Designing a minibinder against a Devosia LprI-like protein

The target was the lysozyme inhibitor LprI-like N-terminal domain-containing protein from Devosia.

Target sequence: MLKRYLFVLPMLLLISPGQADDVLDELSARSHVPVGELEDILADCETTQMAMNLCAFYDFVEADMNLEKIVQDNAEGMSKTETKAHLDEIAAWRSEAEGECNAAADEEAEGGSMRPMVYSYCMQEKLDQRATEEVEG

Starting binder: NEEEKENQEIIEETEEIIEEIEEVIEKRPKKLSKKKEEILEAYMESYEKTQERFEKAKKEKAPKPQLMFLKLKLLRLLKKIQRLLK

Predicted starting complex, target first:
């Protein structure tokens, strides 16, 4: 009686680490695709253009969340005025990066179905580079 | 044909990226923190799987979108490894 209940509880806890993928949750929110369906698609990124696009989007979202965390951590040592100024600077930089990556995706993909993939990897690289600059200071 | 030449260029660029990844790994610092070694191991696992898929795609004459996806993924891994190993 108690033995079977305790065994089930450890099994549930072992399964829970898969649901702690914050990137996957955010990808689900942004893509409007349920997490379970994303897990199936992301298991083989090369099967379709949609899968390649979503795998690239995952990498973009991961980089975006990493930058956001670094900026939030840096803000803990700033005044409210300094925080607002820095967040405004990040927003301006992001707007410029989005424009550049939209232009790059338009040029490389020419409106084709691989456009989201090209955009996502362009953004991912810009986000990673910005994150490095934020850490080094 | 023009598509074949474009694909060949992507393949050649991808092979250069692979060579650079191999060189960066070979010349890595001898002393890495335990945390950096764990991260590098994860990147190497992703690299090995992606390189295997690239070789298969090359043999099967995969279309441009698949070749571009693999190139961009390998280029991303190269940059991650370079930043890790600074």
């Amino acid at each position: 009686m108690l033995k079977r209940y305790l065994f089930v509880l450890p099994m549930l806890l072992l399964i829970s680490p898969g649901q702690a993928d914050d990137v996957l949750d955010e990808l689900s929110a942004r893509s409007h695709v349920p997490v379970g369906e994303l897990e199936d698609i992301l298991a083989d990124c090369e099967t379709t253009q949609m899968a390649m696009n979503l795998c690239a989007f995952y990498d973009f979202v991961e980089a975006d969340m990493n930058l956001e965390k670094i900026v939030q951590d840096n803000a803990e040592g700033m005044s409210k005025t300094e925080t607002k100024a820095h967040l405004d600077e990040i927003a301006a930089w992001r707007s410029e990066a989005e424009g550049e990556c939209n232009a790059a995706a338009d040029e490389e993909a020419e409106g084709g179905s691989m456009r989201p993939m090209v955009y996502s990897y362009c953004m991912q690289e810009k986000l990673d580079q910005r994150a490095t600059e934020e850490v080094e200071g | 044909n023009e598509e074949e030449k474009e694909n060949q260029e992507i393949i050649e660029e991808t092979e250069e990226i692979i060579e650079e990844i191999e060189e960066v790994i070979e010349k890595r610092p001898k002393k890495l923190s335990k945390k950096k070694e764990e991260i590098l191991e994860a990147y190497m696992e992703s690299y090995e799987k992606t390189q295997e898929r690239f070789e298969k795609a090359k043999k099967e004459k995969a279309p441009k979108p698949q070749l571009m996806f693999l190139k961009l993924k390998l280029l991303r891994l190269l940059k991650k490894i370079q930043r890790l190993l600074k």

All structures and binding outcomes here were computed, and none was measured.

Round 1 tried Q66K/F69I/K73P on the starting binder, the first template, and predicted affinity decreased sharply. Binder Q66 had hydrogen-bonded to target E46, while F69 lay against a largely hydrophobic patch of target C45, E46, M52, C55, M117 and Y121. The variant could not be placed reliably. Losing the ring may have hurt, as may putting proline into helix 3, the main binding helix.

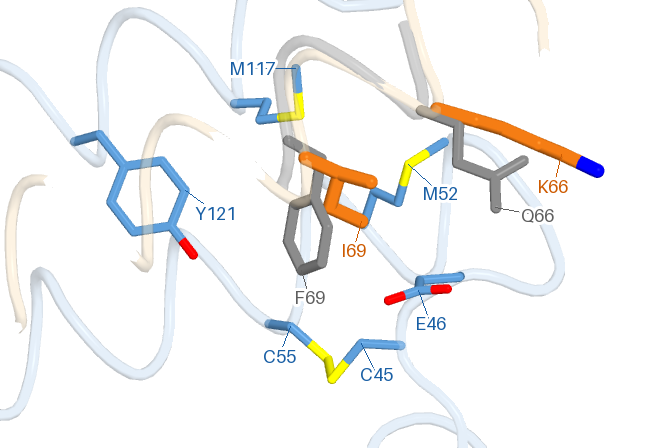
F69I and Q66K overlaid on the template pose near target E46, M52 and Y121, with old side chains gray, new ones orange and target residues blue. Only one of the repeated predictions is pictured each time, with dashes for its possible hydrogen bonds; the text counts only contacts that most of the models share.

In round 2, K64E/K80N/R83L was disfavored by the calculation. Binder R83 had formed a salt bridge with target E125, and both lysines lay at the fringe of acidic target residues. No dependable pose emerged, but removing three positive charges opposite an acidic surface was a plausible cause.

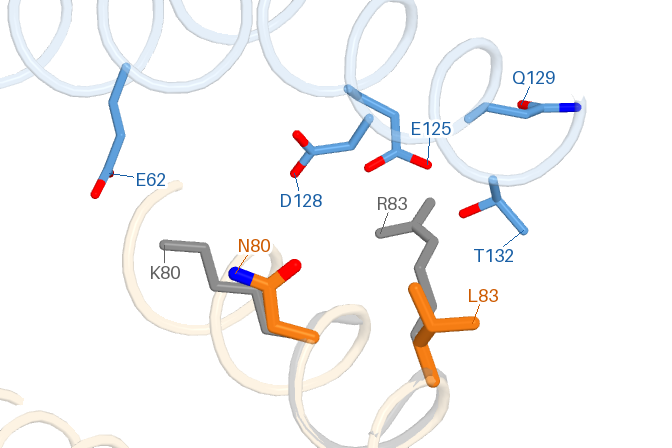
R83L and K80N overlaid on the template pose near target E62, E125 and D128.

With P65F/R83N in round 3, the modelled interface deteriorated badly. Binder P65 had rested against target M114, where phenylalanine may have been too bulky, and asparagine lacked the charge behind R83's salt bridge. The new pose was too uncertain to separate these explanations.

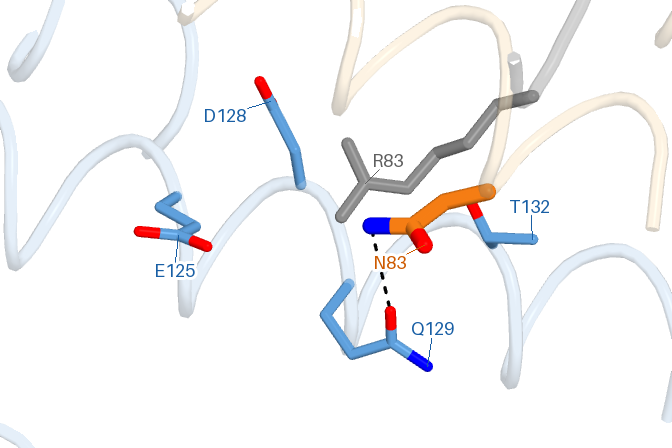
R83N beside target E125, D128, Q129 and T132.

Round 4, P65W/F69H/K73I, was expected to hurt considerably. It put a large ring in place of the compact proline by target M114, and offered the hydrophobic patch a smaller, more polar histidine. Either could explain why no convincing pose was found.

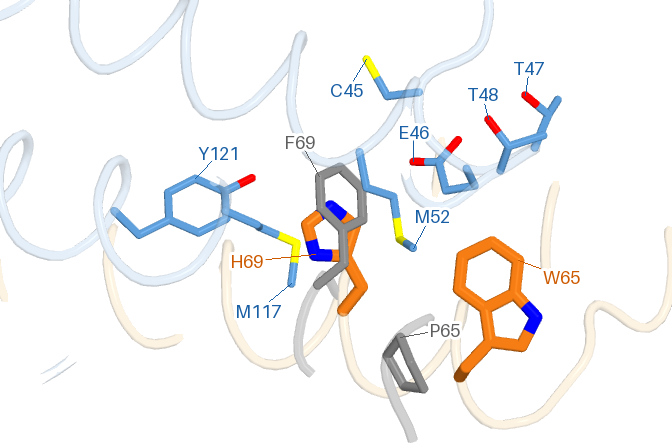
F69H and P65W near target C45, E46, M52, M117 and Y121.

Round 5 paired P65I/F69K, which the calculation strongly disfavored. The binding position became unclear. Lysine was probably a poor substitute for a ring among the target's methionines and cysteines, since burying a charge is costly, though losing the proline may also have mattered.

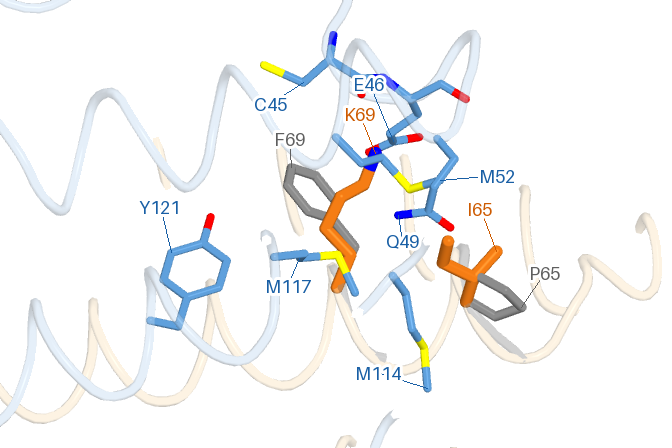
F69K and P65I overlaid on the template pose near target M52, M114 and M117.

K64E/F69L/L70I followed in round 6, with a large decrease in predicted affinity. Leucine kept binder position 69 hydrophobic but gave up the flat ring, and E64 risked repulsion from target E108. Binder L70 had only grazed target E46. Without a trustworthy pose, the cause stayed unresolved.

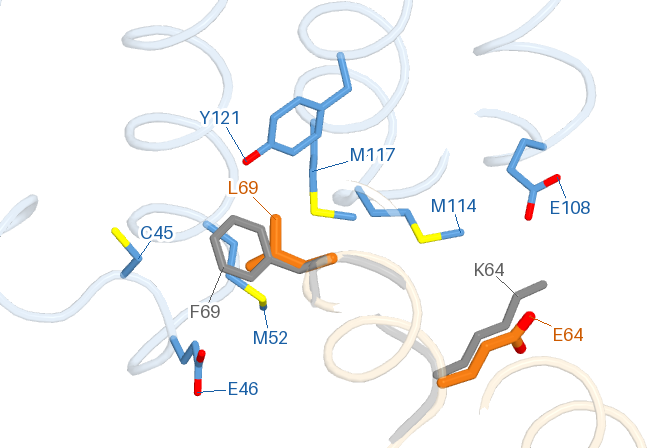
F69L and K64E overlaid on the template pose near target M52, E108 and Y121.

Round 7 made R53N/K64R/R83H, and predicted affinity was essentially unchanged, so the template stayed. Binder N53, in helix 2, hydrogen-bonded to target E46, and R64 engaged both the side chain and backbone of target E108. H83 lost the salt bridge to target E125 and only brushed T132. The gains and losses may have cancelled.

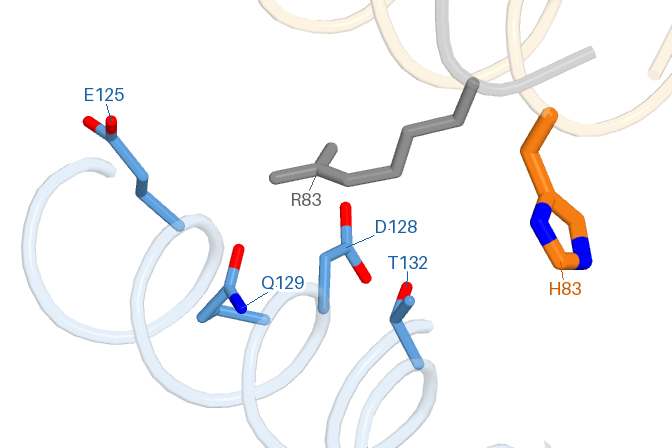
R83H beside target E125, D128, Q129 and T132.

Round 8 introduced K35E/L72Y, and the modelled interface improved greatly, making this the template. Binder position 35, in helix 2, had no steady target contact before or after. Y72 lay against target Y121 as leucine had, perhaps fitting better with its broad aromatic face. Elsewhere, binder K73 and K79 gained salt bridges to target D59 and E125 respectively, while M68 lost target M117 and R83 lost its bridge to E125. Y72 seemed the likelier contributor, but neither change was tested alone.

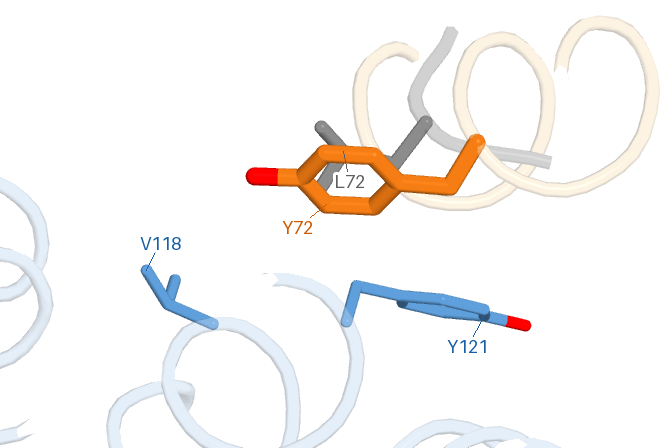
L72Y beside target V118 and Y121.

In round 9, R53Q/Y72L decreased predicted affinity steeply. In the template, binder R53 had a salt bridge to target E46 and Y72 met target Y121, whereas the variant had no reliable placement. This fitted a preference for tyrosine at 72, although the charge at 53 was lost too.

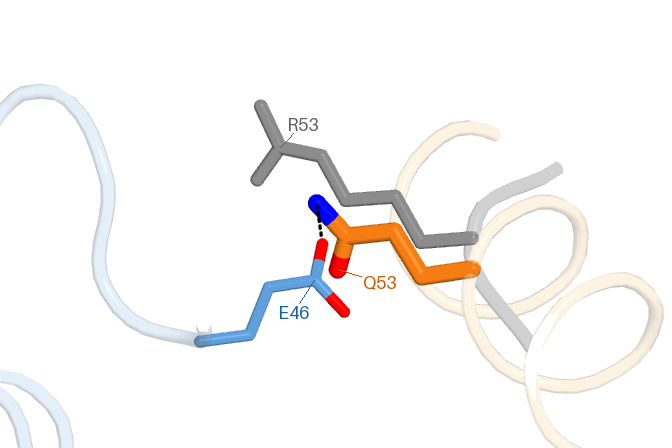
R53Q beside target E46.

Round 10, M68N/F69I/R83L, was heavily disfavored by the calculation. Binder M68 had leaned on target E108 and M114, F69 had covered the hydrophobic patch, and R83 had hydrogen-bonded to target T132. The new arrangement was uncertain, but once again a variant lacking the six-membered ring at 69 fared poorly.

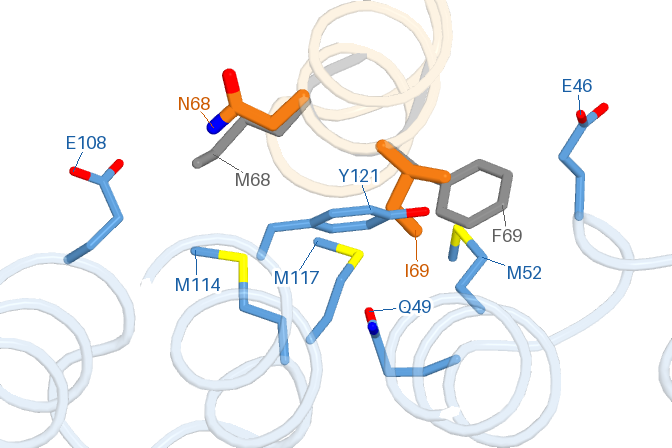
F69I and M68N overlaid on the template pose near target M52, E108, M114 and Y121.

Round 11 brought Y72V/K73H/K80Y, and the modelled interface deteriorated severely. Binder K73 and K80 had paired with target D59 and E62. The changes removed both lysines and left a short valine, a poor helix former, in place of the ring facing target Y121. Any of these could have contributed to the lack of a credible pose.

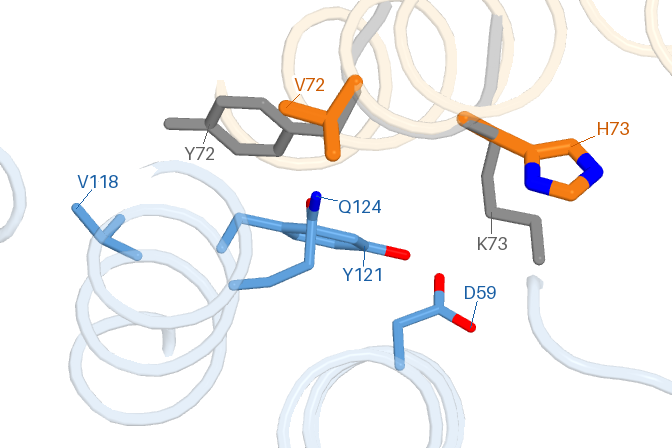
K73H and Y72V overlaid on the template pose near target D59, V118 and Y121.

F69E/L70R/K73M, in round 12, was expected to hurt a great deal. No firm pose resulted. Glutamate at 69 presumably suited neither the hydrophobic patch nor target E46, and methionine could not keep K73's salt bridge to target D59.

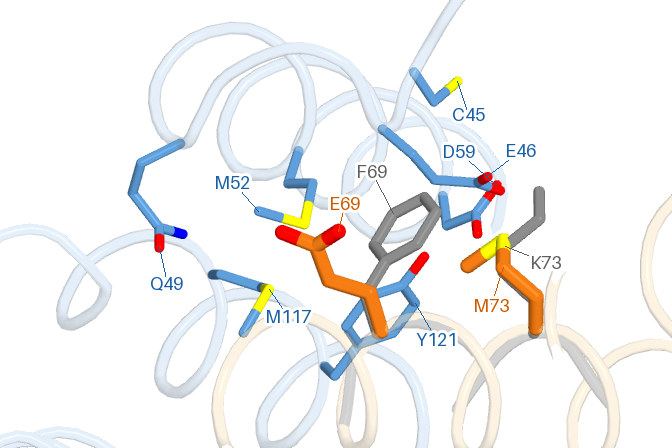
F69E and K73M overlaid on the template pose near target E46, M52, D59 and Y121.

Round 13 tried E52A/R53S/F69Y, and predicted affinity increased, so all three were carried forward. Binder Y69 covered the same target residues as phenylalanine, suggesting that the patch had room for a hydroxyl if the ring stayed. S53 hydrogen-bonded to target E46 in place of arginine's salt bridge, and binder position 52 had no steady contact either way. Binder K79 lost its bridge to target E125. These contacts did not clearly explain the gain.

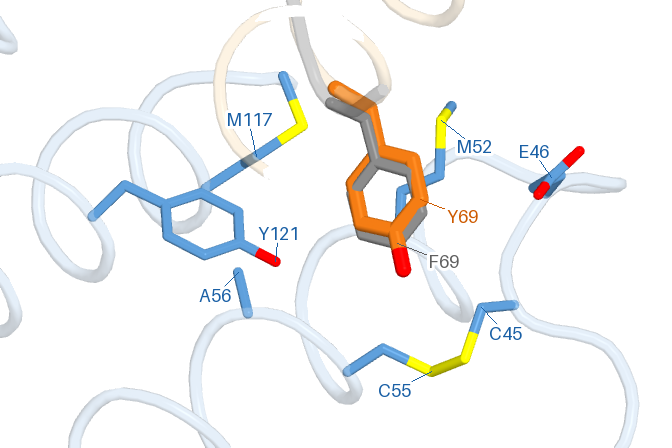
F69Y among target C45, E46, M52, C55, M117 and Y121.

In round 14, Q66K/K79G was favored by the calculation and became the template. Binder Q66 had by then only skimmed target E46 and M52, whereas K66 lay against E46 and formed a salt bridge with it. Position 79 had no steady contact before or after, and binder R83 traded its hydrogen bond to target T132 for a bridge to D128. The new charge pairs were a plausible reason, though K66 was not isolated. Its presence in round 1 suggested that the loss there came from the accompanying changes or the different template.

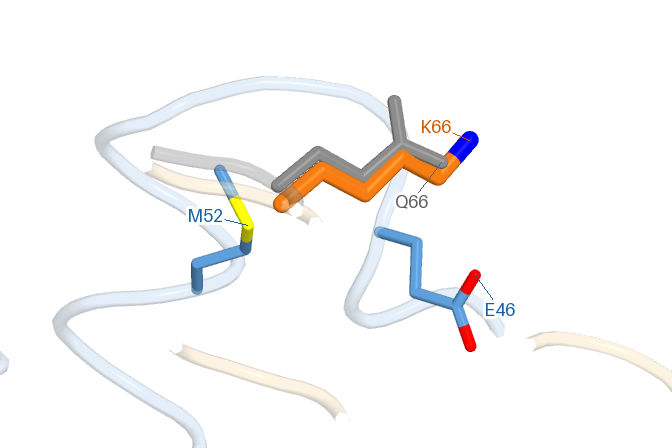
Q66K beside target E46 and M52.

Round 15, K66P/K80M, left the modelled interface about as good as before and was not kept. Binder P66 rested on target M52 instead of pairing with E46, and M80 gave up the bridge to target E62. The new packing may have compensated, and proline is generally easier to accommodate near the start of a helix.

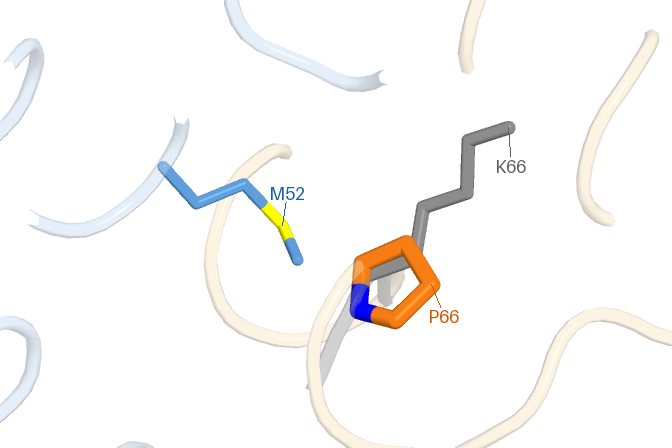
K66P beside target M52, with the template overlaid on the new pose.

Round 16 tested Y72E/R76E, and predicted affinity decreased drastically. Binder R76 had bridged target D59, E62 and D128 while lying against Q124, and Y72 had covered target Y121. The variant could not be positioned with confidence, probably because it set negative charges against an acidic cluster while also losing a ring.

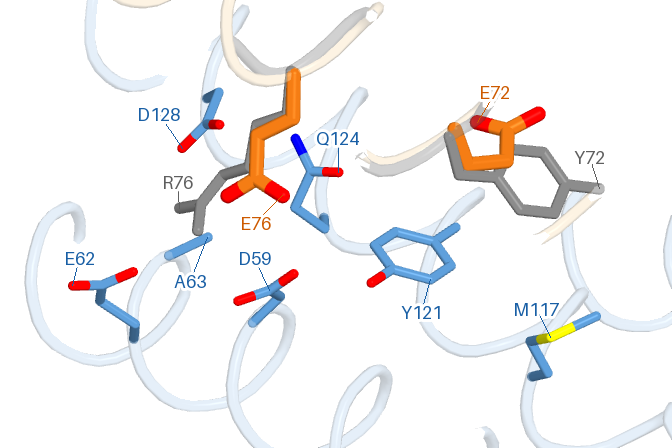
R76E and Y72E overlaid on the template pose near target D59, E62, Y121 and D128.

The best design overall came from round 14 and carried K35E/E52A/R53S/Q66K/F69Y/L72Y/K79G. The calculation favored it strongly over the start, and its interface was confidently predicted.

Final binder: NEEEKENQEIIEETEEIIEEIEEVIEKRPKKLSKEKEEILEAYMESYEKTQASFEKAKKEKAPKPKLMYLKYKLLRLLGKIQRLLK

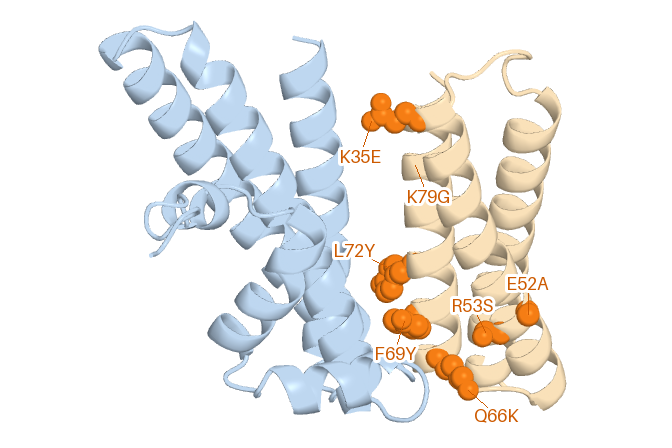
The final complex, with the target pale blue, the binder pale orange and side chains that differ from the start as orange spheres.

Taken together, the predictions favored a binder helix with an aromatic center flanked by positive charges. The center was best served by tyrosine or phenylalanine at 69, on the patch around target M52 and M117, and tyrosine at 72, against target Y121. Beside them, compact P65 and hydrophobic M68 met target M114. Binder K64, K66, K73, K80 and R83 paired with target E108, E46, D59, E62 and D128 respectively, and R76 reached target D59, E62 and D128 together. A small hydrogen-bonding residue sufficed at 53, and positions 64, 66, 80 and 83 tolerated some substitutions.

The predictions disfavored variants with aliphatic, charged or histidine side chains at 69, replacements for Y72 or K73, bulkier residues at 65, or glutamate at 64 or 76. Every change came in combination with others, so these preferences for individual positions remained inferences.